A lone cysteine, in a lysine-rich tail, marks the site studied here on a bacterial winged helix-turn-helix transcriptional regulator. The binder is a nanobody, numbered sequentially along its chain. All structures and outcomes come from computation, with none measured in the laboratory.

Target sequence: MSEWTFLTNHARVLMQLANQSQITARDLSSLIGITERSVRSIIADLEAEGYIEKLKEGRRVNYKIHTKLPFRHPTQKDHSIEKLLKALGCKPAK

Starting nanobody: QVQLQESGGGLVQAGGSLRLSCAASGNIDPNSLMGWYRQAPGKEREFVAGITSKGVAGYADSVKGRFTISRDNAKNTVYLQMNSLKPEDTAVYYCAVEKIDYDYAWTDDYYWGQGTQVTVSS

Structure prediction before any mutation:
């Protein structure tokens, strides 16, 4: 039986990284309900496009998010991914 | 304190090229995104290009294939090579550098330059 949702798993991973400073791939796997391998693949996709950067071990934040970068699809070309995060209640540093 | 010094703007004919530079002074976080925005008269400031410290670049759709962003981490300098310029590219171009707070995964606050005028005549 086919079931759809509004957000891709890429968006779900990004949202969790924005909300939790030290979340792990294992935590993401449990929260989102996909394999840890799938989480790591999504993280690699986000890193490859510059949306996130993995920080050195021992930092308070495992990943930094570059939220001013634009969406990839032409239908959202004039918007940054920051708009997604804010619309879903994620809070930035002030 | 971080201060941004832009250069390279000017007047150019359509089809021409310009290269913008922005030197950042002060204590720049090595993980900061550096980038360029532009604002035409009567319009909102819009994203043009950004580049991570590892050299991963993102571009607004309107400039892809014509503009190239690069950075020199040793000099804390970001560049924008603008080729095949169109009158629609006429704007004040602003350098921007991400402020980083390691207590948070992201911020909506940036350091901004004073801007450099780019005018493309037809």
């Amino acid at each position: 039986m086919s079931e759809w949702t509004f957000l891709t798993n890429h968006a779900r991973v990004l949202m969790q990284l924005a909300n939790q400073s030290q979340i792990t791939a294992r935590d993401l796997s449990s929260l989102i309900g996909i394999t840890e391998r799938s989480v790591r693949s999504i993280i690699a996709d986000l890193e490859a496009e510059g949306y996130i950067e993995k920080l050195k071990e021992g930092r308070r934040v495992n990943y930094k998010i570059h939220t001013k970068l634009p969406f990839r699809h032409p239908t959202q070309k004039d918007h940054s991914i920051e708009k997604l995060l804010k619309a879903l209640g994620c809070k930035p540093a002030k | 304190q971080v201060q941004l010094q832009e250069s390279g703007g000017g007047l150019v004919q359509a089809g021409g090229s310009l290269r913008l530079s922005c030197a950042a002074s002060g204590n720049i976080d090595p993980n900061s995104l550096m980038g360029w925005y532009r604002q035409a008269p009567g319009k909102e400031r819009e994203f043009v290009a950004g580049i991570t410290s590892k050299g991963v670049a993102g571009y607004a759709d309107s400039v892809k294939g014509r503009f190239t962003i690069s950075r020199d981490n040793a000099k804390n300098t970001v560049y924008l090579q603008m080729n095949s310029l169109k009158p629609e590219d006429t704007a004040v171009y602003y350098c921007a550098v991400e402020k980083i707070d390691y207590d948070y995964a992201w911020t909506d606050d940036y350091y901004w330059g004073q801007g450099t005028q780019v005018t493309v005549s037809s």

Each variant makes one substitution in the running best, initially the starting design.

The first changes Trp106 to Tyr in CDR3. The tryptophan lies against the target's Ala18, Thr67, Glu82, Leu85, Lys86 and Cys90 to Pro92, with a backbone hydrogen bond to Ala93. The modelled interaction gets weaker. Tyrosine keeps much of this, adding target Ile65 and a hydrogen bond to the Cys90 backbone, but loses Glu82 and Lys86. The smaller ring probably fills the pocket less completely.

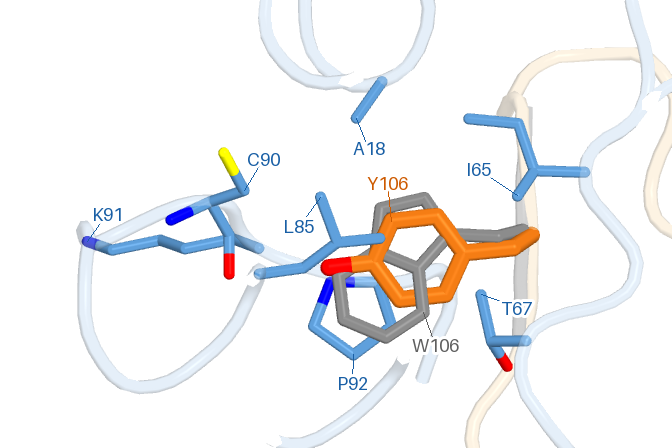
Trp106 to Tyr near target Thr67, Leu85 and Cys90, with the old side chain gray, the new one orange and target residues blue. Dashes in these pictures mark polar contacts in a single prediction; the text goes by what most predictions agree on, which may be fewer bonds.

Thr107 to Asp replaces a CDR3 residue that hydrogen-bonds to the backbone of target Ala93. This variant is predicted to bind far worse. It has no reliable docked arrangement, so the cause is uncertain, though a carboxylate may be poorly suited to lying against backbone.

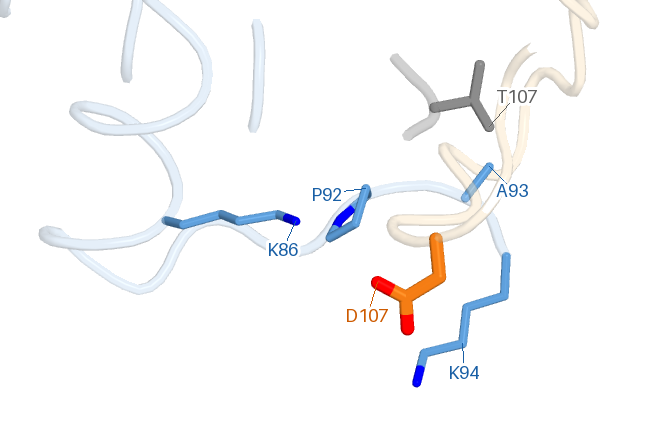
Thr107 to Asp, overlaid on the earlier pose, near target Pro92, Ala93 and Lys94.

In CDR2, Val56 rests on target Glu49 and Gly50. Val56 to Leu gives a poorer predicted binder. Leucine retains only Gly50, although the nanobody's Tyr37 gains contact with target Lys68. Compact valine seems to fit this surface better.

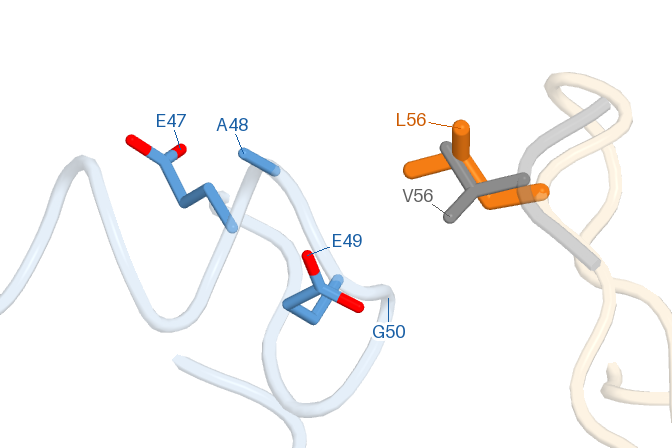
Val56 to Leu beside target Glu49 and Gly50.

Pro30 to Ser alters a CDR1 residue with no lasting target contact. The result is inferior by the score. Serine also stays clear, while the bond from nanobody Thr107 to target Ala93 disappears. Proline may help by restraining the loop.

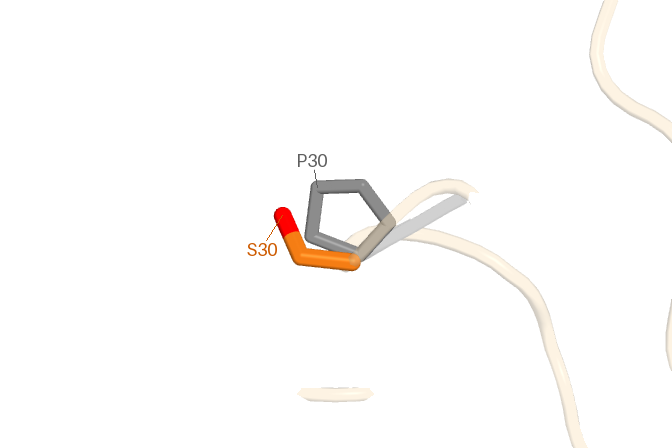
Pro30 to Ser, with no target residue close enough to draw.

Tyr104 to Glu changes a CDR3 ring lying on target Ala93. The variant is expected to be a weaker binder. Glutamate keeps that contact and adds a backbone hydrogen bond to target Lys64, but nanobody Thr107 now rests on Ala93 without bonding to it. Tyrosine may better preserve the loop's fit against the tail.

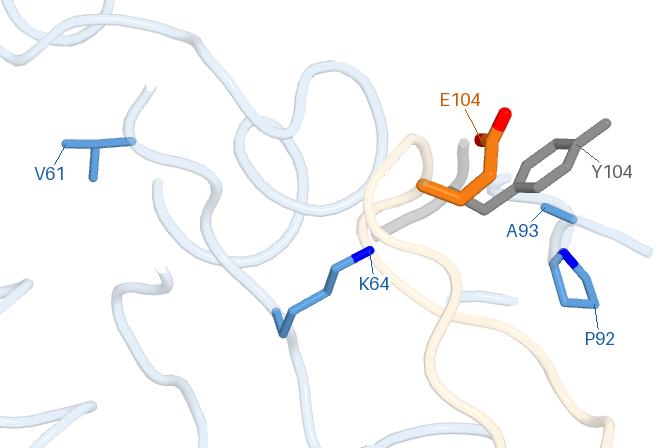
Tyr104 to Glu near target Lys64 and Ala93.

Ser53 of CDR2 only grazes target Glu53. With Ser53 to Arg, predicted binding is essentially unchanged, and the running best stands. Arginine forms no steady salt bridge despite the opposite charge nearby, and nanobody Ile100 loses contact with target Lys64.

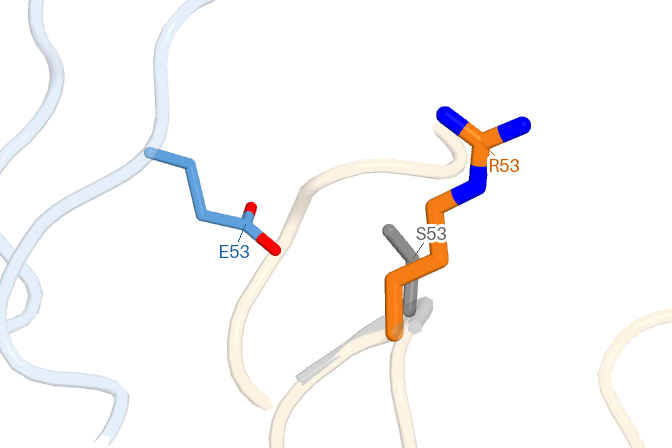
Ser53 to Arg near target Glu53.

Lys54 to Tyr replaces the neighboring CDR2 residue, also at the fringe of target Glu53. The modelled interaction weakens. Tyrosine settles on Glu53 and hydrogen-bonds to the target's Ile52 backbone, but these gains may not offset removing a positive charge near an acidic patch.

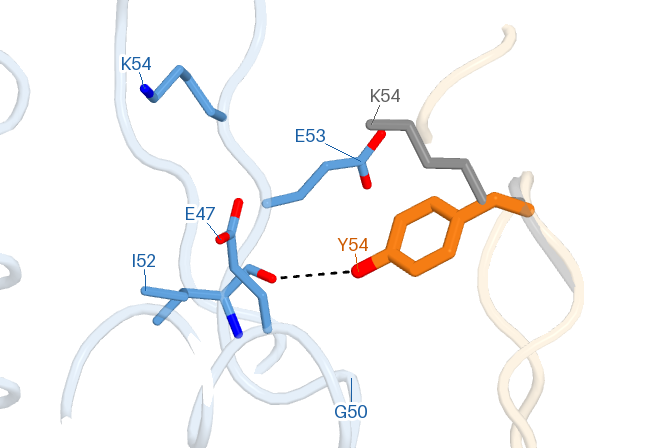
Lys54 to Tyr near target Glu47, Ile52 and Glu53.

Asn31 to Gln lengthens a CDR1 side chain that touches target Leu55. This variant is predicted to bind better and becomes the running best. Glutamine keeps Leu55, lies against and hydrogen-bonds to target Glu53, and bonds to the target's Lys54 backbone. The extra methylene apparently brings the amide within reach of the strand.

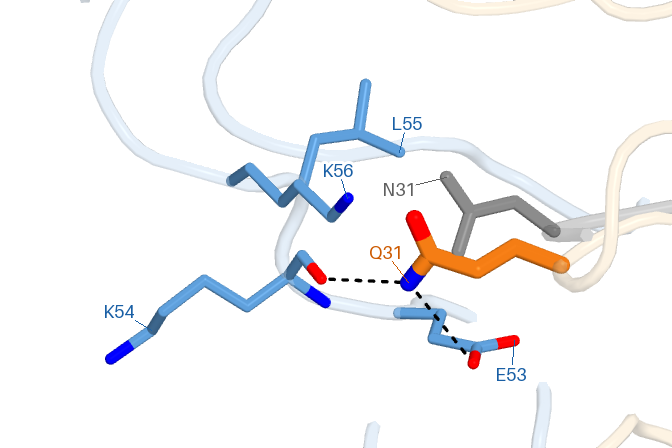
Asn31 to Gln beside target Glu53, Lys54 and Leu55.

On this new background, Lys54 to Asn shortens the nanobody lysine that brushes target Glu53. The outcome is a poorer predicted binder. Asparagine holds no steady contact and, like tyrosine, lacks the charge that may make lysine useful here.

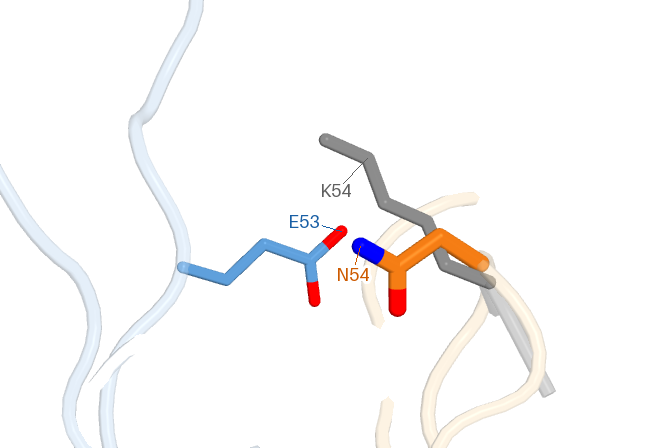
Lys54 to Asn near target Glu53.

Trp106 to Arg exchanges the CDR3 ring enclosed by target Thr67, Leu85, Pro92 and their neighbors. It is far inferior by the score. No dependable binding mode emerges. A flexible cation is probably a poor match for a partly nonpolar pocket bordered by target Lys86 and Lys91.

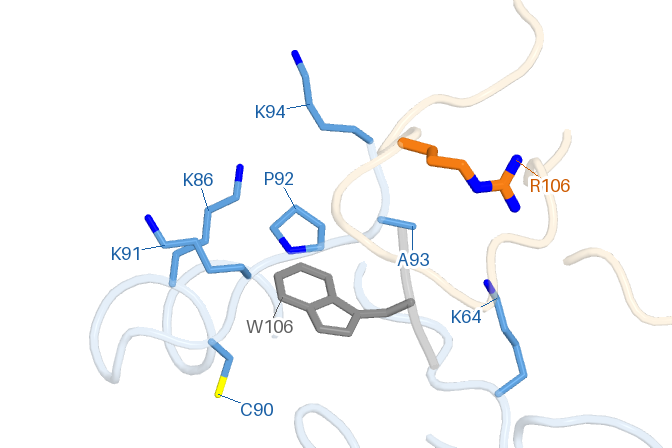
Trp106 to Arg, overlaid on the earlier pose, near target Lys86, Cys90, Lys91 and Pro92.

Tyr104 to Trp enlarges the ring on target Ala93. The modelled interaction gets much weaker. Ala93 is still touched, and nanobody Phe47 gains target Lys68. However, nanobody Trp106 loses target Glu82 and its backbone bond to Ala93, while nanobody Asp108 leaves target Pro92. The added bulk seems to disturb the loop's hold on the tail.

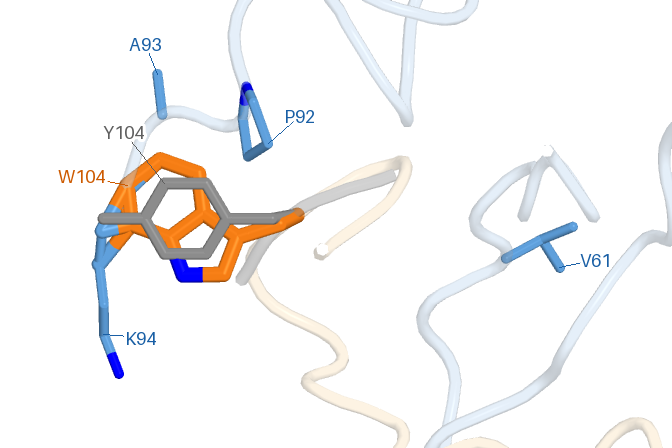
Tyr104 to Trp near target Pro92, Ala93 and Lys94.

Lys99 to Asn changes a CDR3 residue in marginal contact with target Lys64. The variant is predicted to bind worse. Asparagine has no stable partner on the target, and the contacts do not explain the decline.

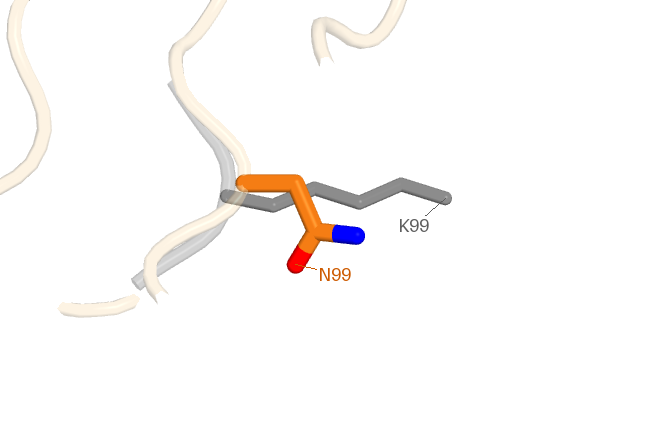
Lys99 to Asn, with no target residue close enough to draw.

Asp108 of CDR3 forms a salt bridge with target Lys86, touches Pro92 and sits near the like-charged Glu82. Asp108 to Pro is expected to be a far weaker binder. The complex cannot be placed with confidence. Proline removes the charge and constrains the backbone, and either could be responsible.

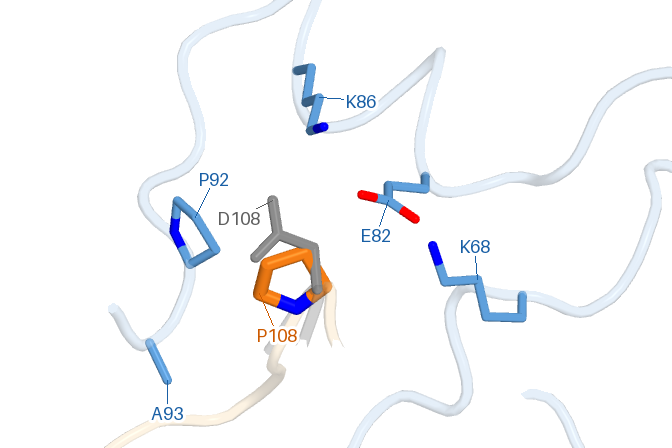
Asp108 to Pro near target Glu82, Lys86 and Pro92.

Gln31 to Lys replaces the CDR1 amide that touches target Leu55 and bonds to Glu53 and the Lys54 backbone. The modelled interaction gets stronger, and this becomes the running best. Lysine gives up the hydrogen bond to Glu53 but keeps the backbone bond and lies along target Glu53 to Leu55. Elsewhere, nanobody Asp101 pairs with target Lys94, and nanobody Glu98 and Tyr102 pack against target His66 and Lys56, respectively. Nanobody Asp103 loses its salt bridge to target Arg60, and CDR3 leaves target Ala18. Length and positive charge plausibly suit this strand, though the wider shifts may contribute.

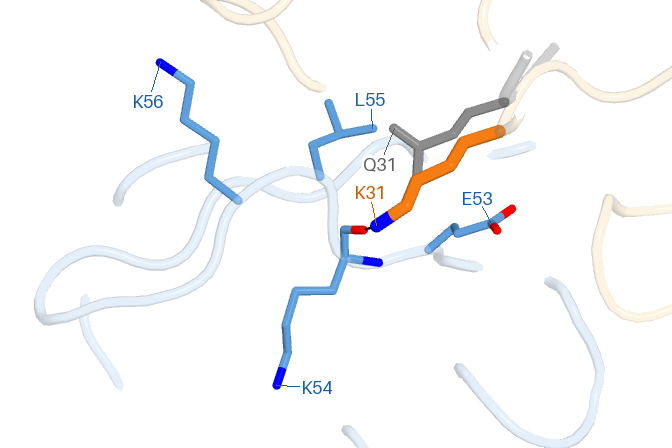
Gln31 to Lys beside target Glu53, Lys54 and Leu55.

Tyr59 to Ile alters a CDR2 residue that skims target Pro70. The variant is about level by the score and is not retained. Isoleucine is equally peripheral, which may explain the tolerance, although nanobody Asp61 loses a backbone hydrogen bond to target Asp78.

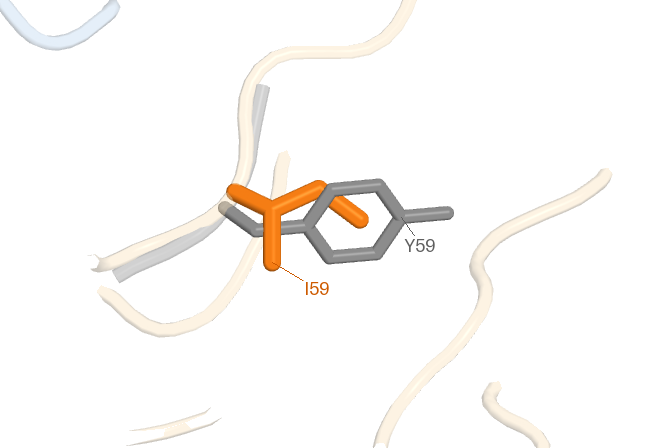
Tyr59 to Ile, with no target residue close enough to draw.

Trp106 to Val shrinks the CDR3 pocket residue, which now also hydrogen-bonds to target Thr67. Predicted binding is worse. Valine keeps the Ala93 backbone bond and touches target Ala18, Ile65, Thr67 and Pro92, but loses Glu82, Leu85, Lys86, Cys90 and Lys91. Polar contacts also reshuffle elsewhere. As with tyrosine, the pocket is probably underfilled.

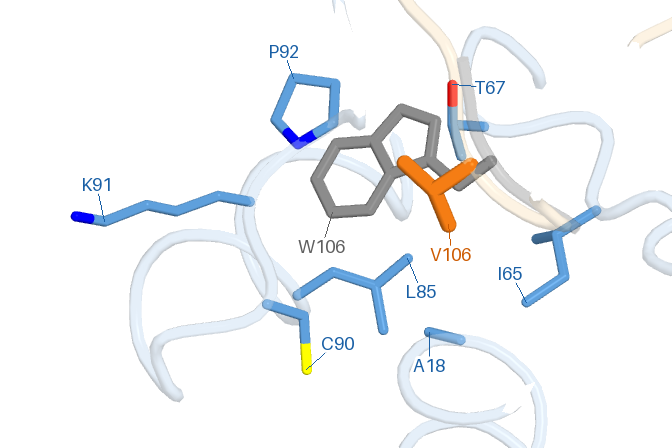
Trp106 to Val near target Ala18, Ile65, Thr67 and Pro92.

Gly58 to Asp adds a CDR2 side chain where glycine scarcely reaches target Leu69 and Pro70. The result is a poorer predicted binder. Aspartate meets Pro70 and forms a salt bridge with target Lys77, and nanobody Glu98 pairs with target Lys64. Yet the links from nanobody Lys31, Asp61 and Asp101 to target Lys54, Asp78 and Lys94, respectively, are reduced or lost. Accommodating the side chain may shift the binder unfavorably.

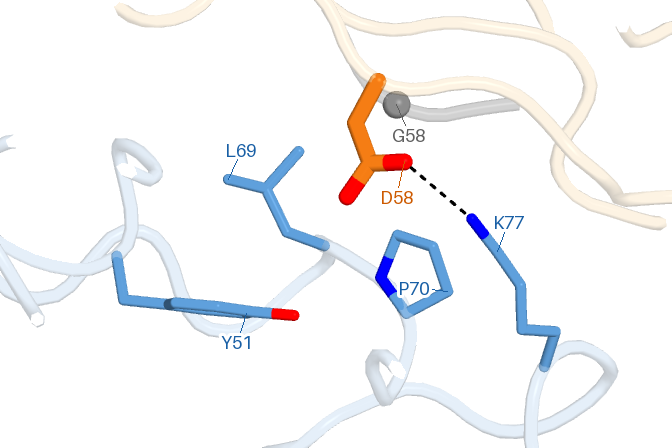
Gly58 to Asp near target Leu69, Pro70 and Lys77.

Tyr102 to Trp enlarges a CDR3 ring resting on target Leu55 and Lys56. The variant is superior by the score and becomes the running best. Tryptophan spans target Glu53 to Leu55 and Asn62 to Lys64, with backbone hydrogen bonds to target Ser21 and Asn62. Nanobody Lys54 gains a salt bridge to target Glu47, while nanobody Lys31 cedes some packing and nanobody Ser53 loses a hydrogen bond to target Glu53. The broad indole likely covers the paired strands more fully.

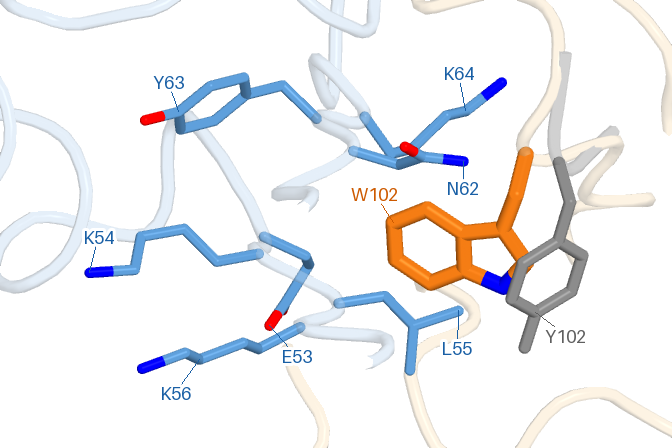
Tyr102 to Trp against target Glu53 to Leu55 and Asn62 to Lys64.

The best design overall carries Asn31 to Lys, reached through Gln, and Tyr102 to Trp. It is predicted to bind far better than the starting nanobody, with a confidently modelled interface.

Final nanobody: QVQLQESGGGLVQAGGSLRLSCAASGNIDPKSLMGWYRQAPGKEREFVAGITSKGVAGYADSVKGRFTISRDNAKNTVYLQMNSLKPEDTAVYYCAVEKIDWDYAWTDDYYWGQGTQVTVSS

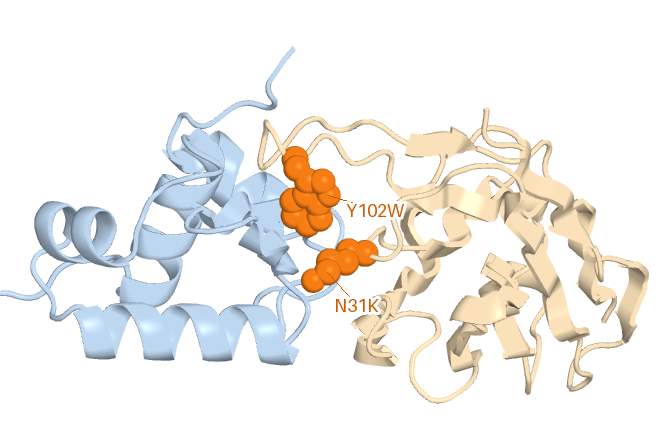
The final complex, with the target pale blue, the nanobody pale orange and side chains differing from the start as orange spheres.

For this target, the predictions favor tryptophan at two CDR3 positions: 106, in the pocket around target Thr67, Leu85 and Cys90, and 102, across the strands bearing target Leu55 and Tyr63. Backbone bonds from nanobody Ala105 and Trp106 to target Ile65 and Ala93 accompany this packing. Binder position 31 favors a long hydrogen-bond donor, with lysine the best tested, and position 54 favors keeping lysine near target Glu47. Valine is preferred at binder position 56, glycine at 58, tyrosine at 104, threonine at 107 and aspartate at 108, while 53 and 59 tolerate the substitutions tried.

The predictions weigh against smaller or positively charged residues at binder position 106, extra bulk at 104, an acid at 107 and proline at 108. They also discourage replacing the nanobody's Pro30 or Lys99 merely because these make little contact, or accepting a new hydrogen bond or salt bridge without checking the rest of the interface.